# A nanobody against carbon monoxide dehydrogenase subunit G

The nanobody covered a largely hydrophobic surface on carbon monoxide dehydrogenase subunit G from Bacillaceae, where a helical stretch lay beside a strand and neighboring loops. All structures and outcomes described here were predicted by computation, and none was measured.

Target sequence: MKINYEYTFGLPRNIVWKYLMDKVVLRKAIPGCRTFVERSKGVYEAEVEISIGPLQDVFTLEIRIDHLKPPSSYRMYMKGKGNVGEINGTADMLLQELGSSTIVNCLAEAQVSGALALLGQRILESGAKKILDSFFQTVEKEIKGTIYQTRKSGR

Starting nanobody: EVQLVESGGRLVRTGGSLRLSCAASGFTFRSFVMGWFRQAPGKEREVVAAIGMVDGTTWHADFVKGRFTISRDNAKNTVYLQMNSLKPEDTAVYYCAAFGDNPGGGGGEYFVYWGQGTQVTVSS

Residues were numbered sequentially along each chain, without an antibody scheme. Initially, binder Val33 and Thr57 rested on target Leu118, while binder Trp59 covered target Val84, Gly114 and Ala115. The nanobody's framework and CDR3 surrounded target Gly53, Pro54 and Leu55, and CDR3 also reached target Leu119, Arg122 and Ile123. Each trial was compared with the template, the best design up to that point.

## CDR3 at target Pro54, and the CDR2 loop

Trial 1 evaluated F99K, which was predicted to hurt binding severely. In CDR3, binder Phe99 had packed against target Pro54 and Leu119, but the lysine variant could not be placed reliably on the target. Burying a charge between these nonpolar residues was probably too costly.

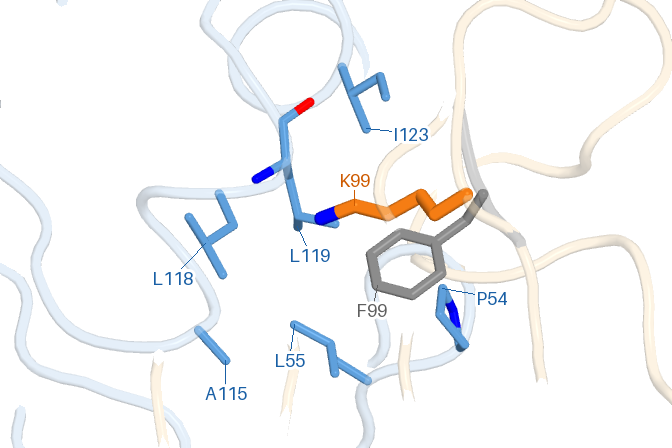
F99K laid onto the earlier pose, with the old side chain gray, the new one orange, and target Pro54, Leu55, Ala115, Leu118, Leu119 and Ile123 blue. Each close-up shows one of several predicted models, with close polar atoms joined by dashes; the description keeps to bonds found in a majority of the models.

In trial 2, the M53P mutation enhanced predicted affinity and entered the template. Neither methionine nor proline at this CDR2 position made steady contact with the target, so contacts did not explain the gain. Proline restricts the backbone and may have steadied the loop.

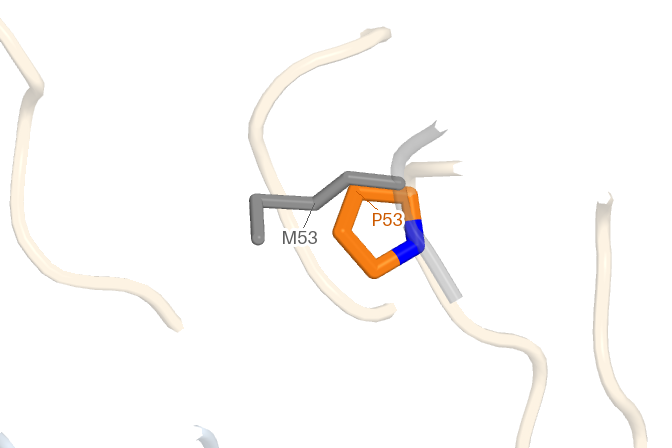
M53P, with no target residue near enough to be drawn.

For trial 3, F99Y, the prediction was a loss of affinity. Binder Tyr99 met target Pro54 and Leu119 just as phenylalanine had. The added hydroxyl may have been poorly accommodated, since a polar group pays to leave water unless it finds a hydrogen-bond partner.

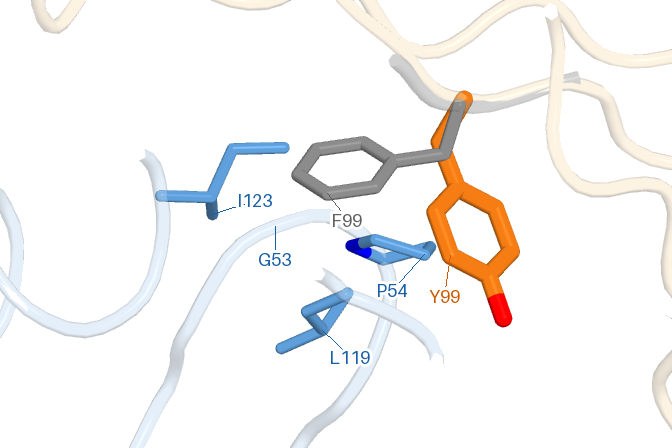
F99Y beside target Gly53, Pro54, Leu119 and Ile123.

## Around target Leu118 and Arg122

Trial 4 combined V33L and W59S, and computed affinity was far lower than the template's. Binder Val33 had contacted target Leu118, and binder Trp59 had spanned target Val84, Gly114 and Ala115. The variant had no dependable binding mode. Losing the broad indole ring, enlarging residue 33, or both could have been responsible.

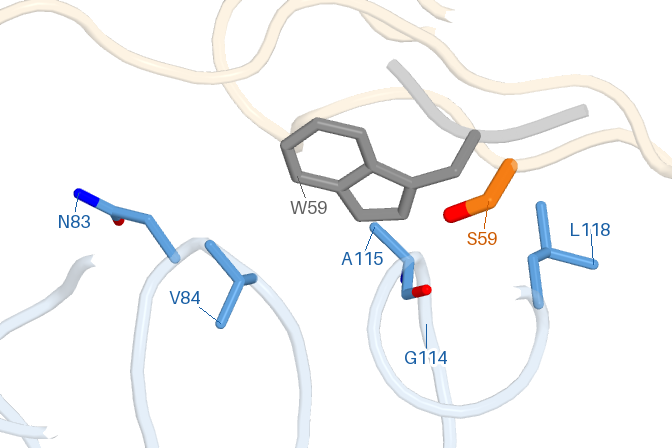
W59S with target Asn83, Val84, Gly114, Ala115 and Leu118.

Trial 5 tested I51R with G52A, which neither helped nor hurt modelled binding, so the template was kept. Both CDR2 positions only grazed target Leu118, before and after. Apparently there was room for a methyl group at 52, and the arginine's charge stayed clear of the hydrophobic contact.

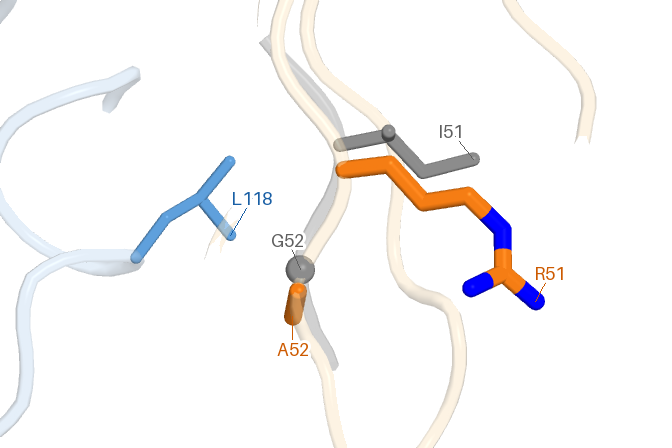
I51R and G52A near target Leu118.

In trial 6, V33M and A50S together sharply reduced predicted affinity. Binder Val33 had rested on target Leu118, with binder Ala50 just brushing it, and no convincing complex emerged after mutation. A longer side chain at 33 may have crowded the leucine, although the new hydroxyl at 50 could also have contributed.

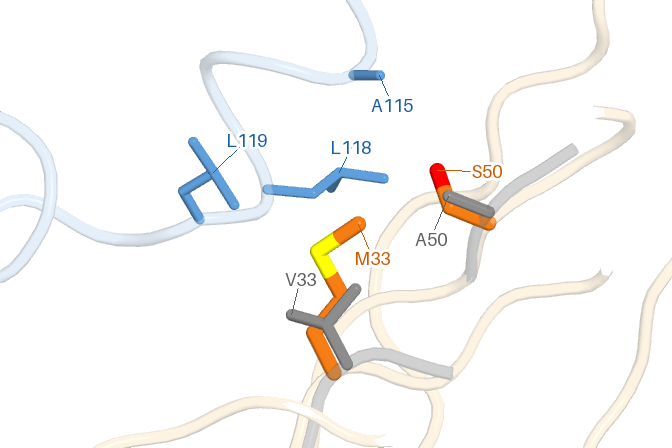
V33M and A50S with target Ala115, Leu118 and Leu119.

For trial 7, D101E, the prediction was essentially unchanged affinity, and aspartate stayed. Binder Asp101 and its replacement both lay against target Arg122 and formed a salt bridge with it. These flexible partners presumably absorbed the extra methylene without benefiting from it.

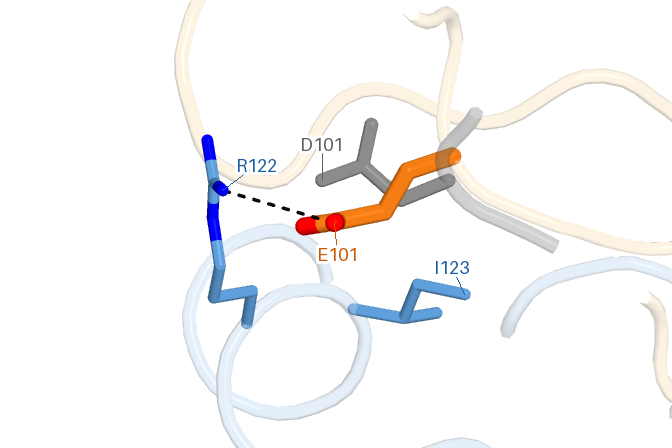
D101E beside target Arg122 and Ile123.

Trial 8 paired A50R with G107L, and computed affinity fell far below the template's. Binder Ala50 had lightly touched target Leu118, as binder Gly107 had target Arg122. The variant's placement was uncertain. Arginine may have forced bulk and charge against the hydrophobic patch, or leucine may have disturbed a CDR3 shape that relied on glycine.

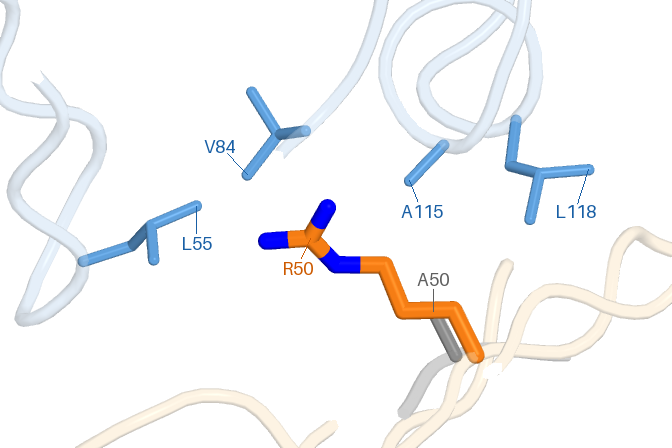
A50R with target Leu55, Val84, Ala115 and Leu118.

Trial 9 evaluated G52I with W59Y, which badly hurt predicted binding. Binder Gly52 had sat at the edge of target Leu118, and binder Trp59 over target Val84, Gly114 and Ala115, but the variant yielded no trustworthy arrangement. Branched isoleucine might have clashed, and tyrosine offered less surface than tryptophan. The trial could not separate these effects.

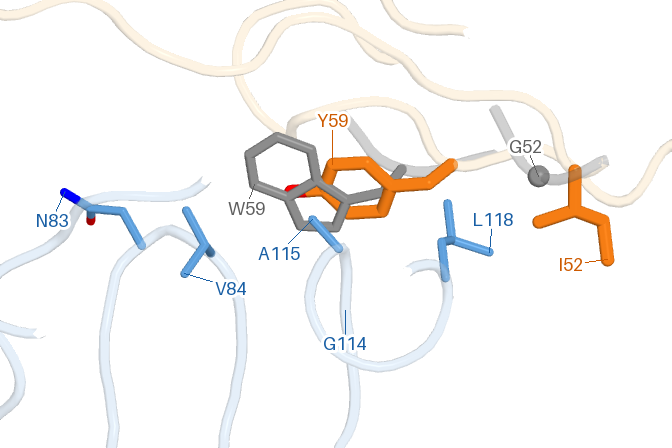
W59Y and G52I with target Asn83, Val84, Gly114, Ala115 and Leu118.

In trial 10, G52R alone greatly reduced expected affinity. Binder Gly52 had made only glancing contact with target Leu118, yet with arginine there the nanobody could not be positioned reliably. Given the earlier tolerance of alanine, this suggested room for only a small residue. A position can contribute little contact and still be tightly constrained.

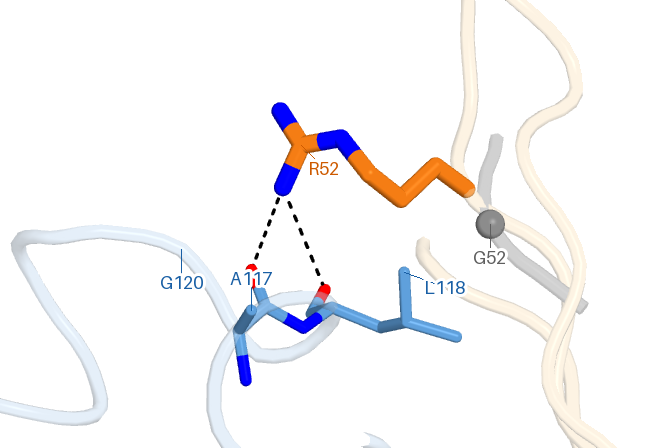
G52R near target Ala117, Leu118 and Gly120.

## CDR3 and the rim of the interface

For trial 11, F99L with D101T, the prediction was about the same affinity, and neither mutation was adopted. Binder Leu99 retained the contacts with target Pro54 and Leu119 and added Ile123. Binder Thr101 also met target Ile123, but gave up the packing and salt bridge with Arg122. New nonpolar contact may have offset the lost charge pair.

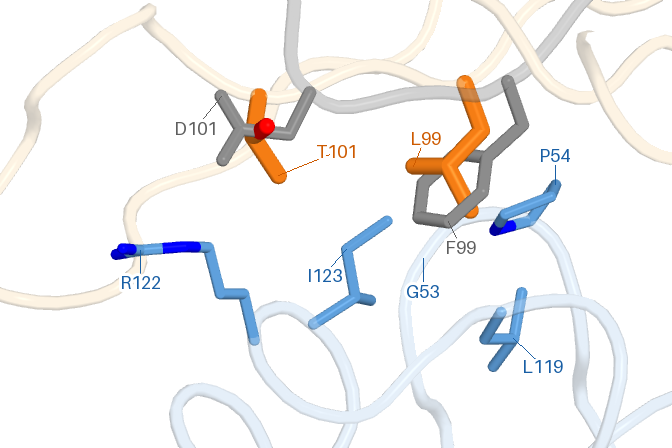
F99L and D101T with target Gly53, Pro54, Leu119, Arg122 and Ile123.

Trial 12 introduced S31I and G105D, and computed affinity was similar to that of the template, which stayed in place. Neither binder position, in CDR1 and CDR3 respectively, engaged the target steadily before or after. That probably explained why such different side chains mattered so little.

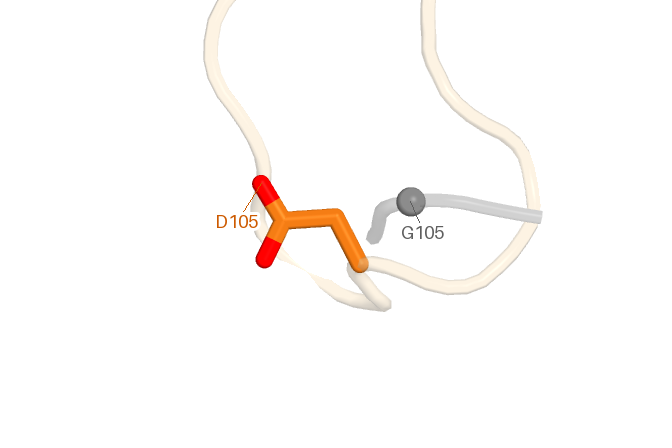
G105D, with no target residue within drawing range.

Trial 13 tested D101L, which neither helped nor hurt predicted binding and was not retained. Binder Leu101 lost the salt bridge but still lay along target Arg122 and also reached Ile123. Arginine has a hydrocarbon stem beneath its charged tip, so nonpolar packing could plausibly stand in for the ionic contact.

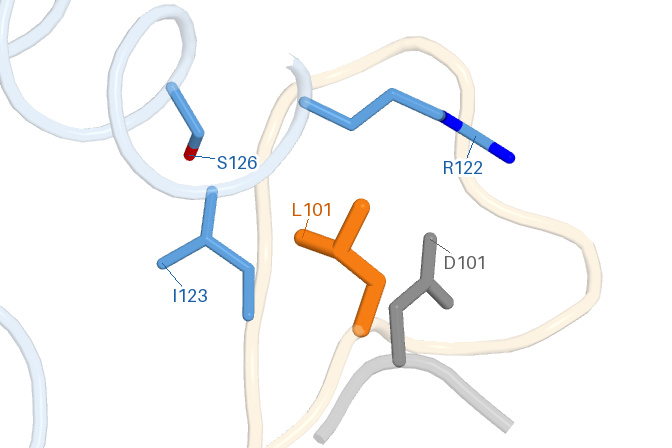
D101L beside target Arg122, Ile123 and Ser126.

In trial 14, F111S and V112E enhanced modelled affinity, and both joined M53P in the template. Binder residue 111 had no steady target contact in either form, while Glu112 rested on target Pro54 as valine had. The contacts left the gain unexplained, and neither mutation could be credited alone. More polar side chains may have suited a partly exposed stretch of CDR3.

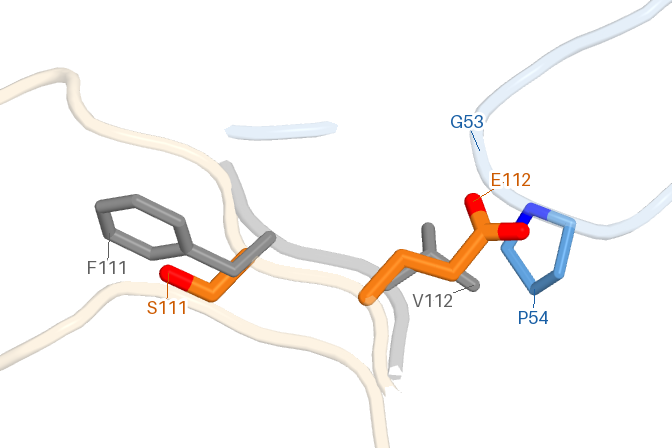
V112E and F111S with target Gly53 and Pro54.

## CDR1 and CDR3 along the target's helical stretch

For trial 15, V33S, the prediction was a gain of affinity, and the mutation was carried forward. Binder Ser33 kept valine's packing against target Leu118 and added a hydrogen bond to that residue's backbone. Elsewhere, binder Glu44 gained a hydrogen bond to target Gln56, binder Phe99 reached target Leu118, and binder Trp114 regained its initial contact with target Pro54. A small polar residue may have let the nanobody seat more closely, consistent with the losses in variants carrying leucine or methionine here.

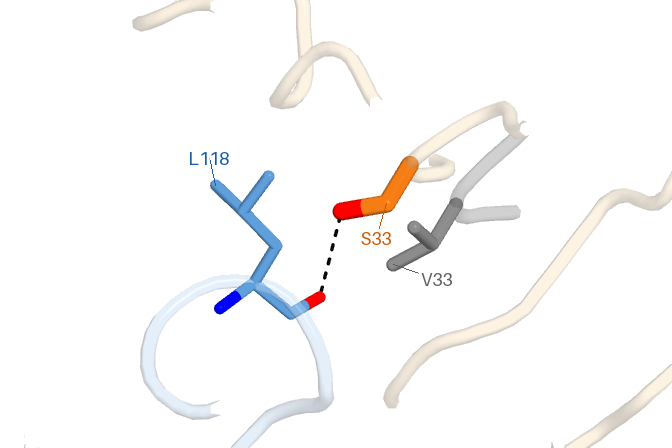
V33S beside target Leu118.

Trial 16 combined D101Y and G108R, and computed affinity was lower than the template's. Binder Asp101 by then touched target Arg122 without a salt bridge, and tyrosine extended that contact to Ile123. However, the backbone of binder Gly108 had hydrogen-bonded to target Arg122, which the new Arg108 only skimmed. Target Leu118 gained contact with binder Thr57 but lost Ser33 and Phe99, and the bond from binder Glu44 to target Gln56 disappeared. Added bulk or repulsion between the arginines may have shifted the nanobody.

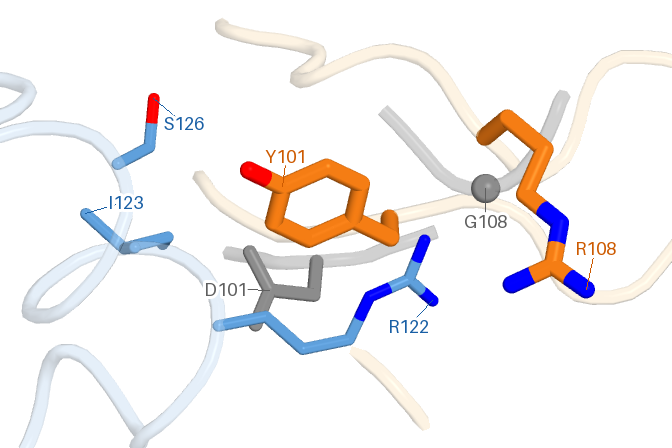
D101Y and G108R, with the old binder laid onto the new pose, near target Arg122, Ile123 and Ser126.

## The whole interface

The best design was the template from trial 15, carrying V33S, M53P, F111S and V112E. Its predicted binding was far better than the starting nanobody's, and its interface was modelled with confidence.

Final nanobody: EVQLVESGGRLVRTGGSLRLSCAASGFTFRSFSMGWFRQAPGKEREVVAAIGPVDGTTWHADFVKGRFTISRDNAKNTVYLQMNSLKPEDTAVYYCAAFGDNPGGGGGEYSEYWGQGTQVTVSS

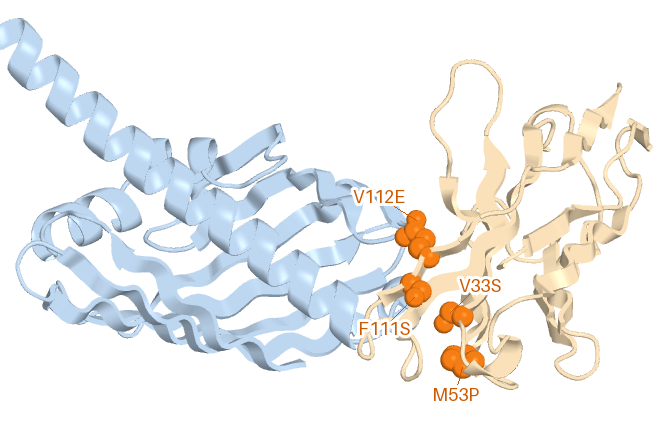
The final complex, with the target pale blue, the binder pale orange, and side chains that differ from the start as orange spheres.

The predictions favored a hydrophobic center edged with hydrogen bonds. Binder position 99, facing target Pro54, Leu118 and Leu119, suited a nonpolar side chain: phenylalanine served, as did leucine alongside D101T. Position 33 did best with a small residue able to bond to the backbone of target Leu118. Binder Trp59 and Gly108 appeared worth keeping, although each was changed only in a pair. Binder Phe37, Val47 and Trp114 covered the patch at target Pro54 and Leu55, with binder Glu44 and Tyr110 adding contacts, but none of these was varied.

The predictions also favored proline at binder position 53 and the polar pair at 111 and 112, while position 101 accepted acidic or nonpolar residues. They argued against lysine or tyrosine at 99 and a large residue at 52. Less certainly, because the evidence came from paired mutations, they disfavored added bulk at 33 and 50, close to target Leu118.